The target is a DUF1579 domain-containing protein from Bacteroidota.

Target sequence: MKKMYTLALLAVGMLSFNANAQTEEEKAWMAYMTPGQQHQLLAEETGNWDCEMKFWMVPGAPPETYKSVADIKMVMGGRYQESRYSGSMMGMPFEGLSTVAYDNAAKKFISTWVDNMGTGMMVMYGNLSKDGKTITFNGEMTDPMTGKPCKVREVYTIVDKNTRKLEMFDTKDGKEVKSMEIVMKRRA

Starting binder: KKTKEEIMDLADEKFKRLWKEYQGTDDEDDEDFKYYFRRPRAFMRALVLMDEDGDNSDGFDEFDR

Predicted complex (target, then binder):
Amino acid sequence: MKKMYTLALLAVGMLSFNANAQTEEEKAWMAYMTPGQQHQLLAEETGNWDCEMKFWMVPGAPPETYKSVADIKMVMGGRYQESRYSGSMMGMPFEGLSTVAYDNAAKKFISTWVDNMGTGMMVMYGNLSKDGKTITFNGEMTDPMTGKPCKVREVYTIVDKNTRKLEMFDTKDGKEVKSMEIVMKRRA
Amino acid sequence: KKTKEEIMDLADEKFKRLWKEYQGTDDEDDEDFKYYFRRPRAFMRALVLMDEDGDNSDGFDEFDR
Repeated sequence: MKKMYTLALLAVGMLSFNANAQTEEEKAWMAYMTPGQQHQLLAEETGNWDCEMKFWMVPGAPPETYKSVADIKMVMGGRYQESRYSGSMMGMPFEGLSTVAYDNAAKKFISTWVDNMGTGMMVMYGNLSKDGKTITFNGEMTDPMTGKPCKVREVYTIVDKNTRKLEMFDTKDGKEVKSMEIVMKRRA
Repeated sequence: KKTKEEIMDLADEKFKRLWKEYQGTDDEDDEDFKYYFRRPRAFMRALVLMDEDGDNSDGFDEFDR
């Protein structure tokens, strides 16, 4: 019965195709759920850091300098980095919180920032450089004067095991101007 | 002990002095002046406003609770 063998071969083919589709979905979920090298990179920052923060009120002028401390740890089974910044600015307690993720499916770092000087959240996306030493973040924050987003760019540099540098840039009329710099030194 | 208003005035005068010295103009109608002065470009301005709120939490606030 030639027609019976034809139907049986089609049924087997359909079952094999469905099993392959479920296997590919299982592989995708396993890859998405599993911490990797980028999460280990974030974990290497675990610990306490002394931060020197510089702000340029006026382009080309000397910056204003402040100090803070960062406490960095991994949470959710090594999947997310949480950083807590604390210090004093103008005699007032300063607090900042950062969460950094690496989305294995989107293949991007995601960084969020909130602090006690606002009610918004800055969200930025970035990728590690080919040499593994920098992450360039791009994102938006709300302009309090207009309520509209303004673009921000941050360059995060792994200087060495105990030193990190963060630089923020405003873009005005197609030109970038450094607005902030943070140098982080791991506490001994 | 400076009031919060005095601190804001000092911060504004510091900005204007730095602008004149390093940008070469005292034209406050300039678009770049307005951008850097009135936008939250510099954490310094935000810090001054936060310091104003912190001073308001001095001893009298504890008696209000």

Every structure and binding outcome here is a computer prediction, not a laboratory measurement.

What happens when the binder swaps Y to R at position 22 and F to S at 43? The mutant ranks lower than the reference, the best design so far, and has no reliable pose. In helix 1, Y22 lay against target G60, A61 and P62, a loop that plausibly suits a flat ring. F43, in helix 2, only grazed target M180.

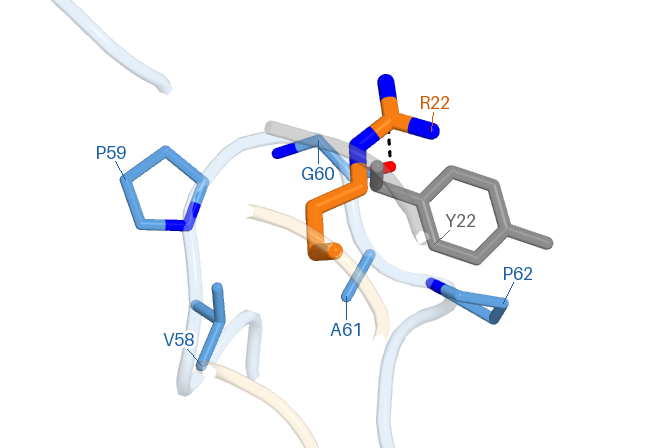
Y to R at 22 beside target V58 through P62, with the old side chain gray, the new orange and the target blue. These views use one predicted model apiece and draw its polar contacts as dashes; the text counts only contacts that most of the models share.

How about F to E at both 15 and, in place of L, 47? Predicted affinity decreases, again without a dependable pose. F15 rested on target M57 and V58, and L47 on target Y66, M89 and M117. Both patches are greasy and probably unwelcoming to a charge.

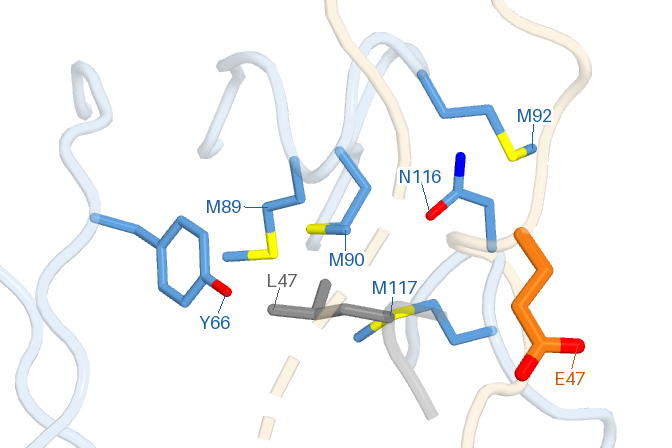
L to E at 47, overlaid on the earlier pose, near target Y66, M89 and M117.

What do E to D at 31 and P to F at 40 do? They are predicted to boost binding greatly, and the mutant becomes the reference. D31 gives up a faint touch on target K172. P40 sat on target P144, whereas F40 meets target M57 in a shifted pose that also brings binder M44 to target M90 and binder N56 to target M92. A ring suits methionine, and removing proline may steady helix 2, but neither swap is tested alone.

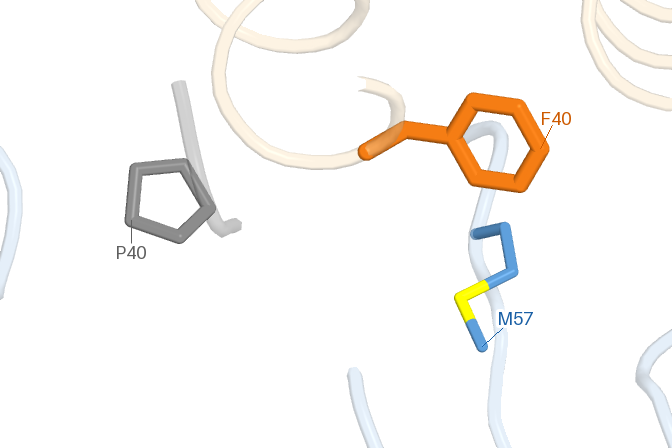
P to F at 40 beside target M57, with the old binder overlaid on the new pose.

What about D to Q at 32 with Y to V at 36? This helix 2 pair is predicted to be harmful. Neutral Q32 loses the salt bridge to target K172. Y36 leaned on target P59 and K172, while the shorter V36 only brushes target M57 and K172.

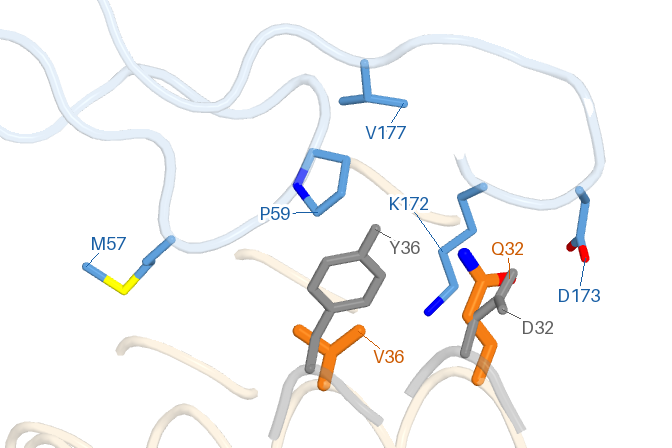
Y to V at 36 and D to Q at 32, near target M57, P59, K172 and D173.

Does anything change with L to D at 49, in helix 2, and D to L at 64, in helix 3? Predicted affinity increases, and both swaps join the reference. Neither position holds a steady target contact before or after, so their own contacts cannot explain the gain. Elsewhere, binder F43 settles onto target M57 and M117, and binder M50 onto target P93.

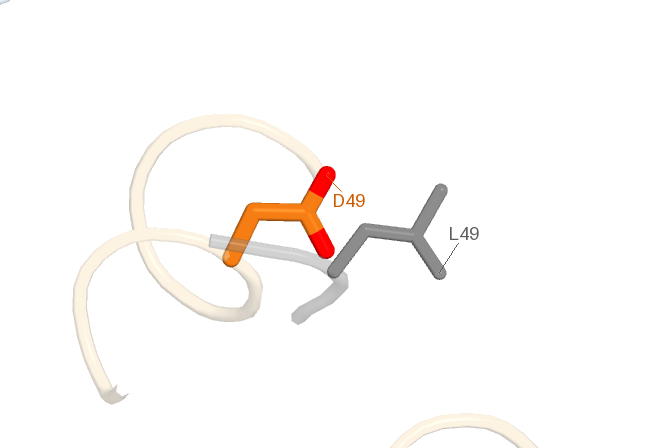
L to D at 49, with no target residue close enough to draw.

What follows from F to G at 15 and R to F at 39? The mutant ranks far lower, and its pose is uncertain. Glycine removes the ring that covered target V58 and may loosen helix 1. R39 had only skimmed target D143 and C150, though a ring cannot complement that aspartate's charge.

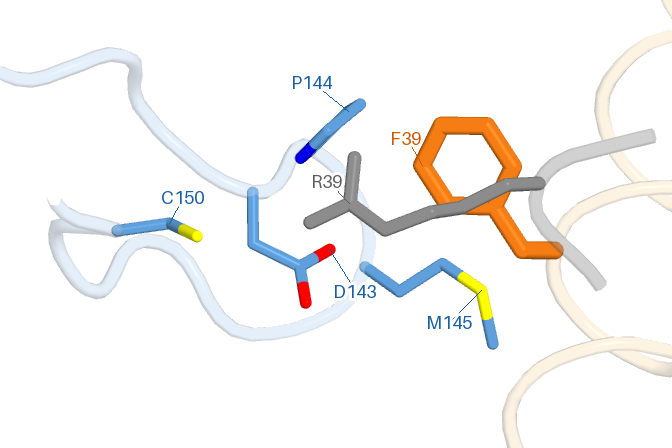
R to F at 39 near target D143, P144, M145 and C150.

How do K to L at 14 and Y to H at 36 fare? They are predicted to diminish binding sharply. Position 14 trades a salt bridge with target E64 for nonpolar contact with target M57, while H36 stays on target P59. The lost charge pair may matter, but binder F43 also leaves target M57 and M89.

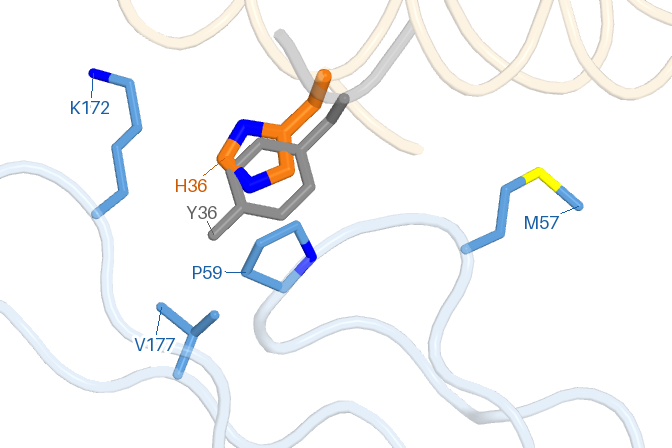
Y to H at 36 near target M57, P59 and K172.

And Y to L at 22 with D to N at 32? Predicted affinity decreases steeply. L22 keeps target G60 but loses A61 and P62. N32 hydrogen-bonds to target K172 where aspartate made a salt bridge. Although this removes a like charge near target D173, neutral amides at 32 seem poor substitutes.

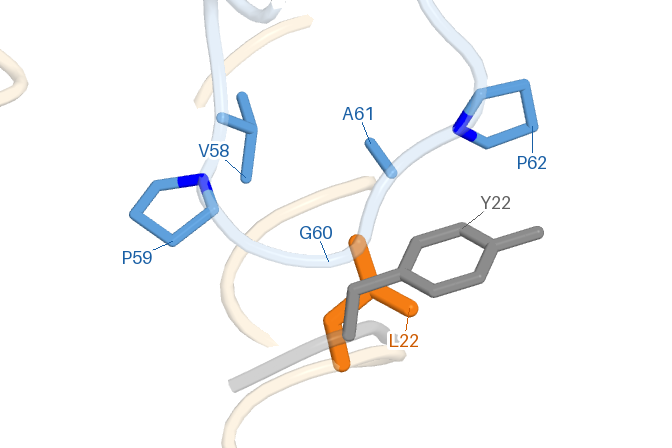
Y to L at 22 beside target G60, A61 and P62.

What comes of R to F at 38 and A to Y at 46, both in helix 2? The predicted effect is harmful. F38 stays on target M145 but cannot keep arginine's salt bridge to target D143. Y46 retains target M117 and adds a hydrogen bond to the backbone of target N116. Binder D32 also loses its bridge to target K172, and the new bond apparently cannot compensate.

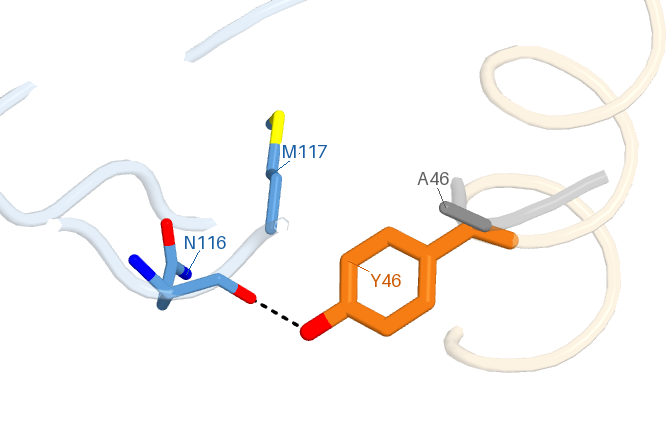
A to Y at 46 beside target N116 and M117.

Where do Q to T at 23 and N to D at 56 land? They rank lower. Q23 hydrogen-bonded to the backbone of target P59, while the shorter T23 just grazes target V58. In a binder loop, N56 bonded to the backbone of target M90 and lay against target G91 and M92. D56 holds none of this, perhaps because a short, charged side chain prefers water.

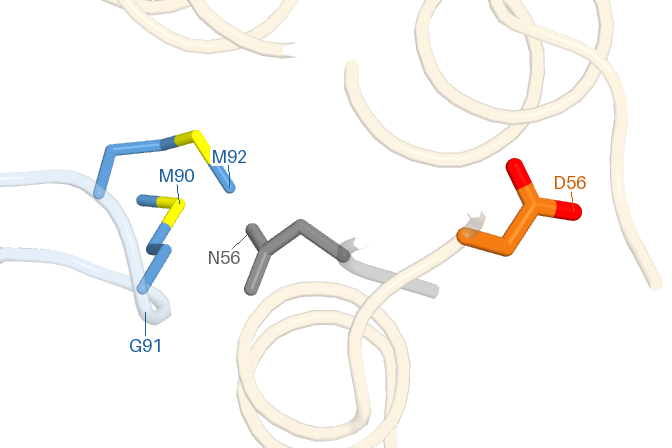
N to D at 56 near target M90, G91 and M92.

What if helix 1 takes F to Y at 15 and W to R at 19? Predicted affinity decreases. Y15 still covers target V58, but R19 hardly reaches the valine on which tryptophan rested. Losing that broad nonpolar face is a plausible cause, though binder Y22 and F43 shed contacts too.

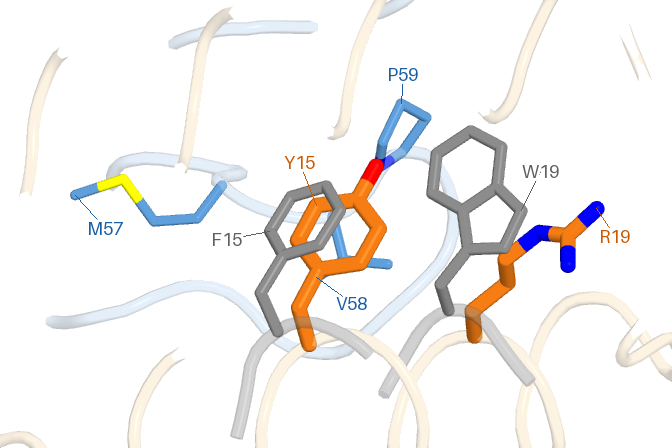
F to Y at 15 and W to R at 19, beside target M57, V58 and P59.

How does the binder respond to L to I at 47 and N to F at 56? The pair is predicted to be harmless, with no real gain, so the reference stands. I47 keeps target M90 and M92 but loses M117. F56 gives up the backbone hydrogen bond and spreads across target G91, M92 and P93, possibly replacing it with nonpolar contact.

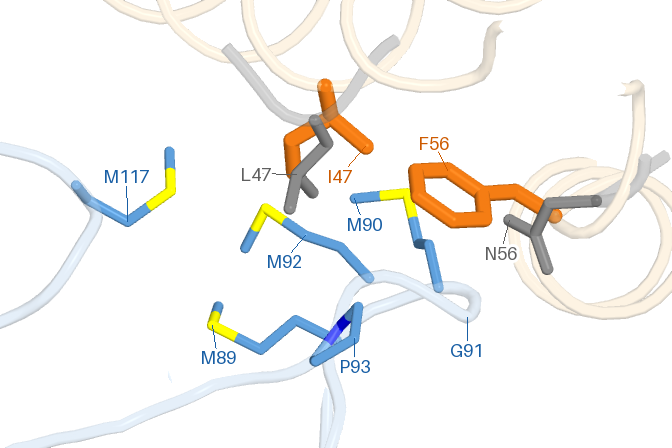
N to F at 56 and L to I at 47, near target M89 through P93 and M117.

What about K to R at 34 and L to M at 47? Predicted affinity is essentially unchanged, and neither swap is kept. Position 34, in helix 2, makes no lasting target contact either way. Like isoleucine, M47 holds target M90 and M92 without M117, suggesting that greasiness matters more here than exact shape.

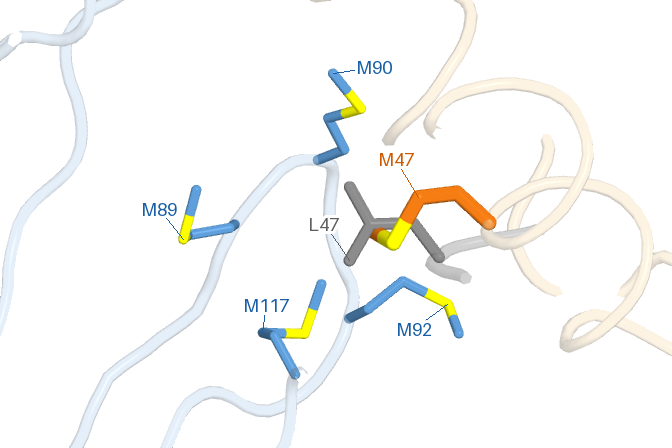
L to M at 47 near target M90, M92 and M117.

What happens with Y to S at 35 and M to S at 44? The mutant ranks much lower. Y35 lay along target K172 and M44 against target M90, and the small, polar serines hold neither. Binder F43 also loses its methionine contacts, so the damage seems to spread along helix 2.

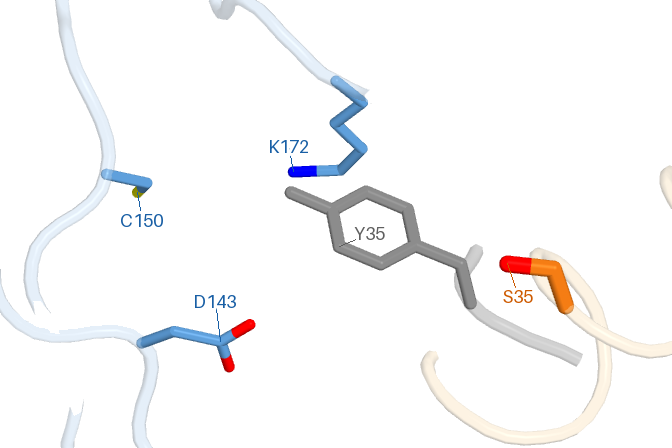
Y to S at 35 near target D143, C150 and K172.

How do F to M at 43 and F to L at 63 compare? They are predicted to diminish binding. F43 nestled among target M57, M89 and M117, whereas M43 meets target M90 instead. In helix 3, L63 keeps the contacts with target E64 and M90, making position 43 the likelier cause.

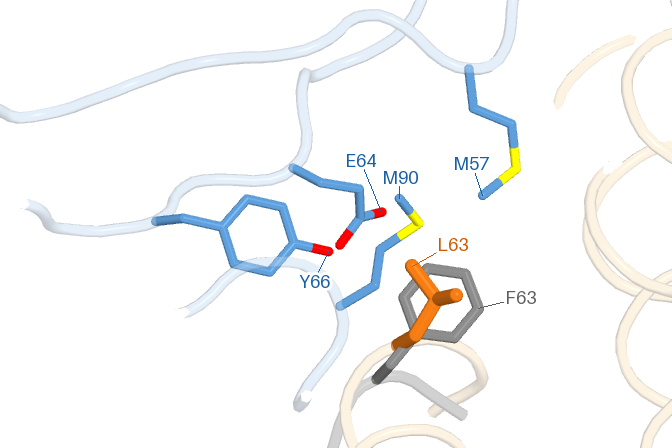
F to L at 63 near target E64 and M90.

What do M to Q at 50 and N to R at 56 bring? The mutant ranks about level and is set aside. Polar Q50, in helix 2, lets go of target M92 and P93. R56 loses the backbone hydrogen bond but stays on target G91 and M92, probably through its long carbon chain.

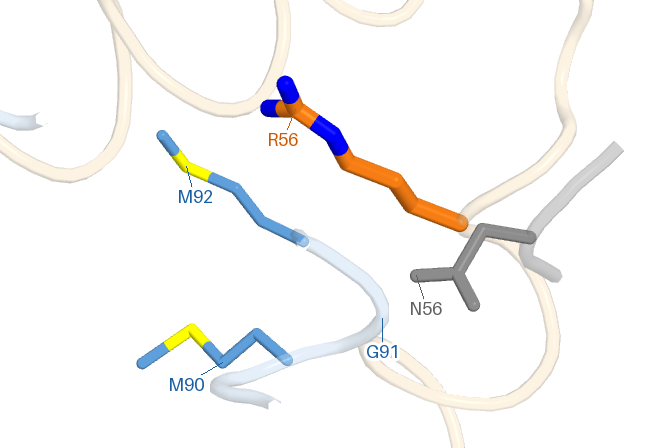
N to R at 56 beside target M90, G91 and M92.

And Q to A at 23 with F to V at 43? Predicted affinity decreases. Alanine has no side-chain donor for the backbone of target P59, and valine seems too small to reach target M57, M89 and M117. Neither new residue holds a steady contact.

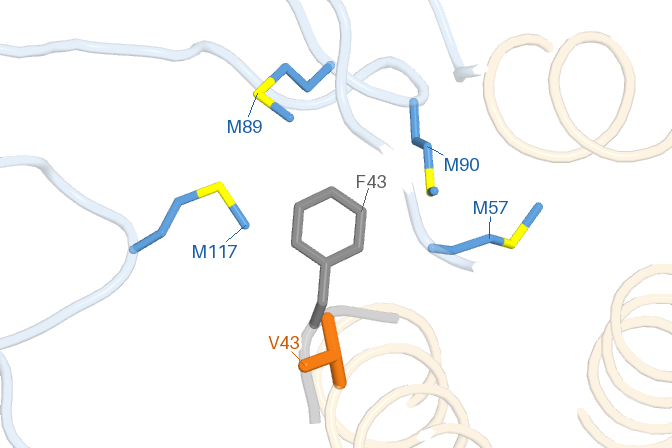
F to V at 43 near target M57, M89 and M117.

The best design overall ranks far higher than the start and has a confidently predicted interface. It carries E to D at 31, P to F at 40, L to D at 49 and D to L at 64.

Final binder: KKTKEEIMDLADEKFKRLWKEYQGTDDEDDDDFKYYFRRFRAFMRALVDMDEDGDNSDGFDEFLR

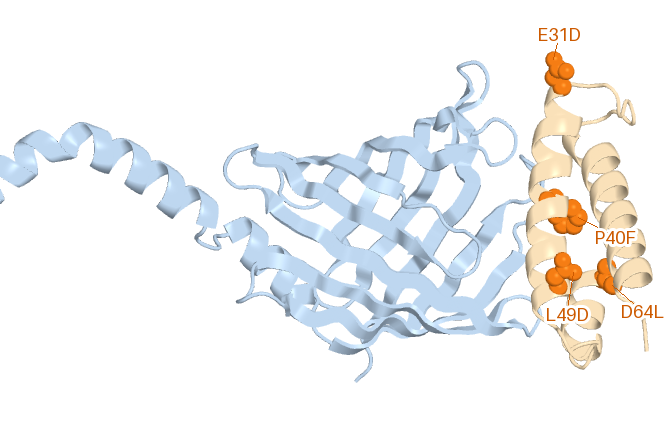
The final complex, with the target pale blue, the binder pale orange and the changed side chains as orange spheres.

Because the swaps come in pairs, preferences at single positions are inferences. The predictions favor nonpolar cover for the target's methionines: binder F40 and F43 on target M57, with F43 also reaching M89 and M117, binder M44 on target M90, and a greasy residue at 47 against target M90 and M92. Along the target loop from V58 to P62, they favor binder rings at 15, 19, 22 and 36, plus the hydrogen bond from Q23.

Charge pairs are favored too: binder K14 with target E64, binder R38 with target D143, and binder D32 with target K172, which binder Y35 also flanks. Binder position 56 appears to accept N, F or R, provided it stays on target G91 and M92. The predictions argue against shrinking the rings, neutralizing the salt bridges, or placing acidic side chains against the greasy patches.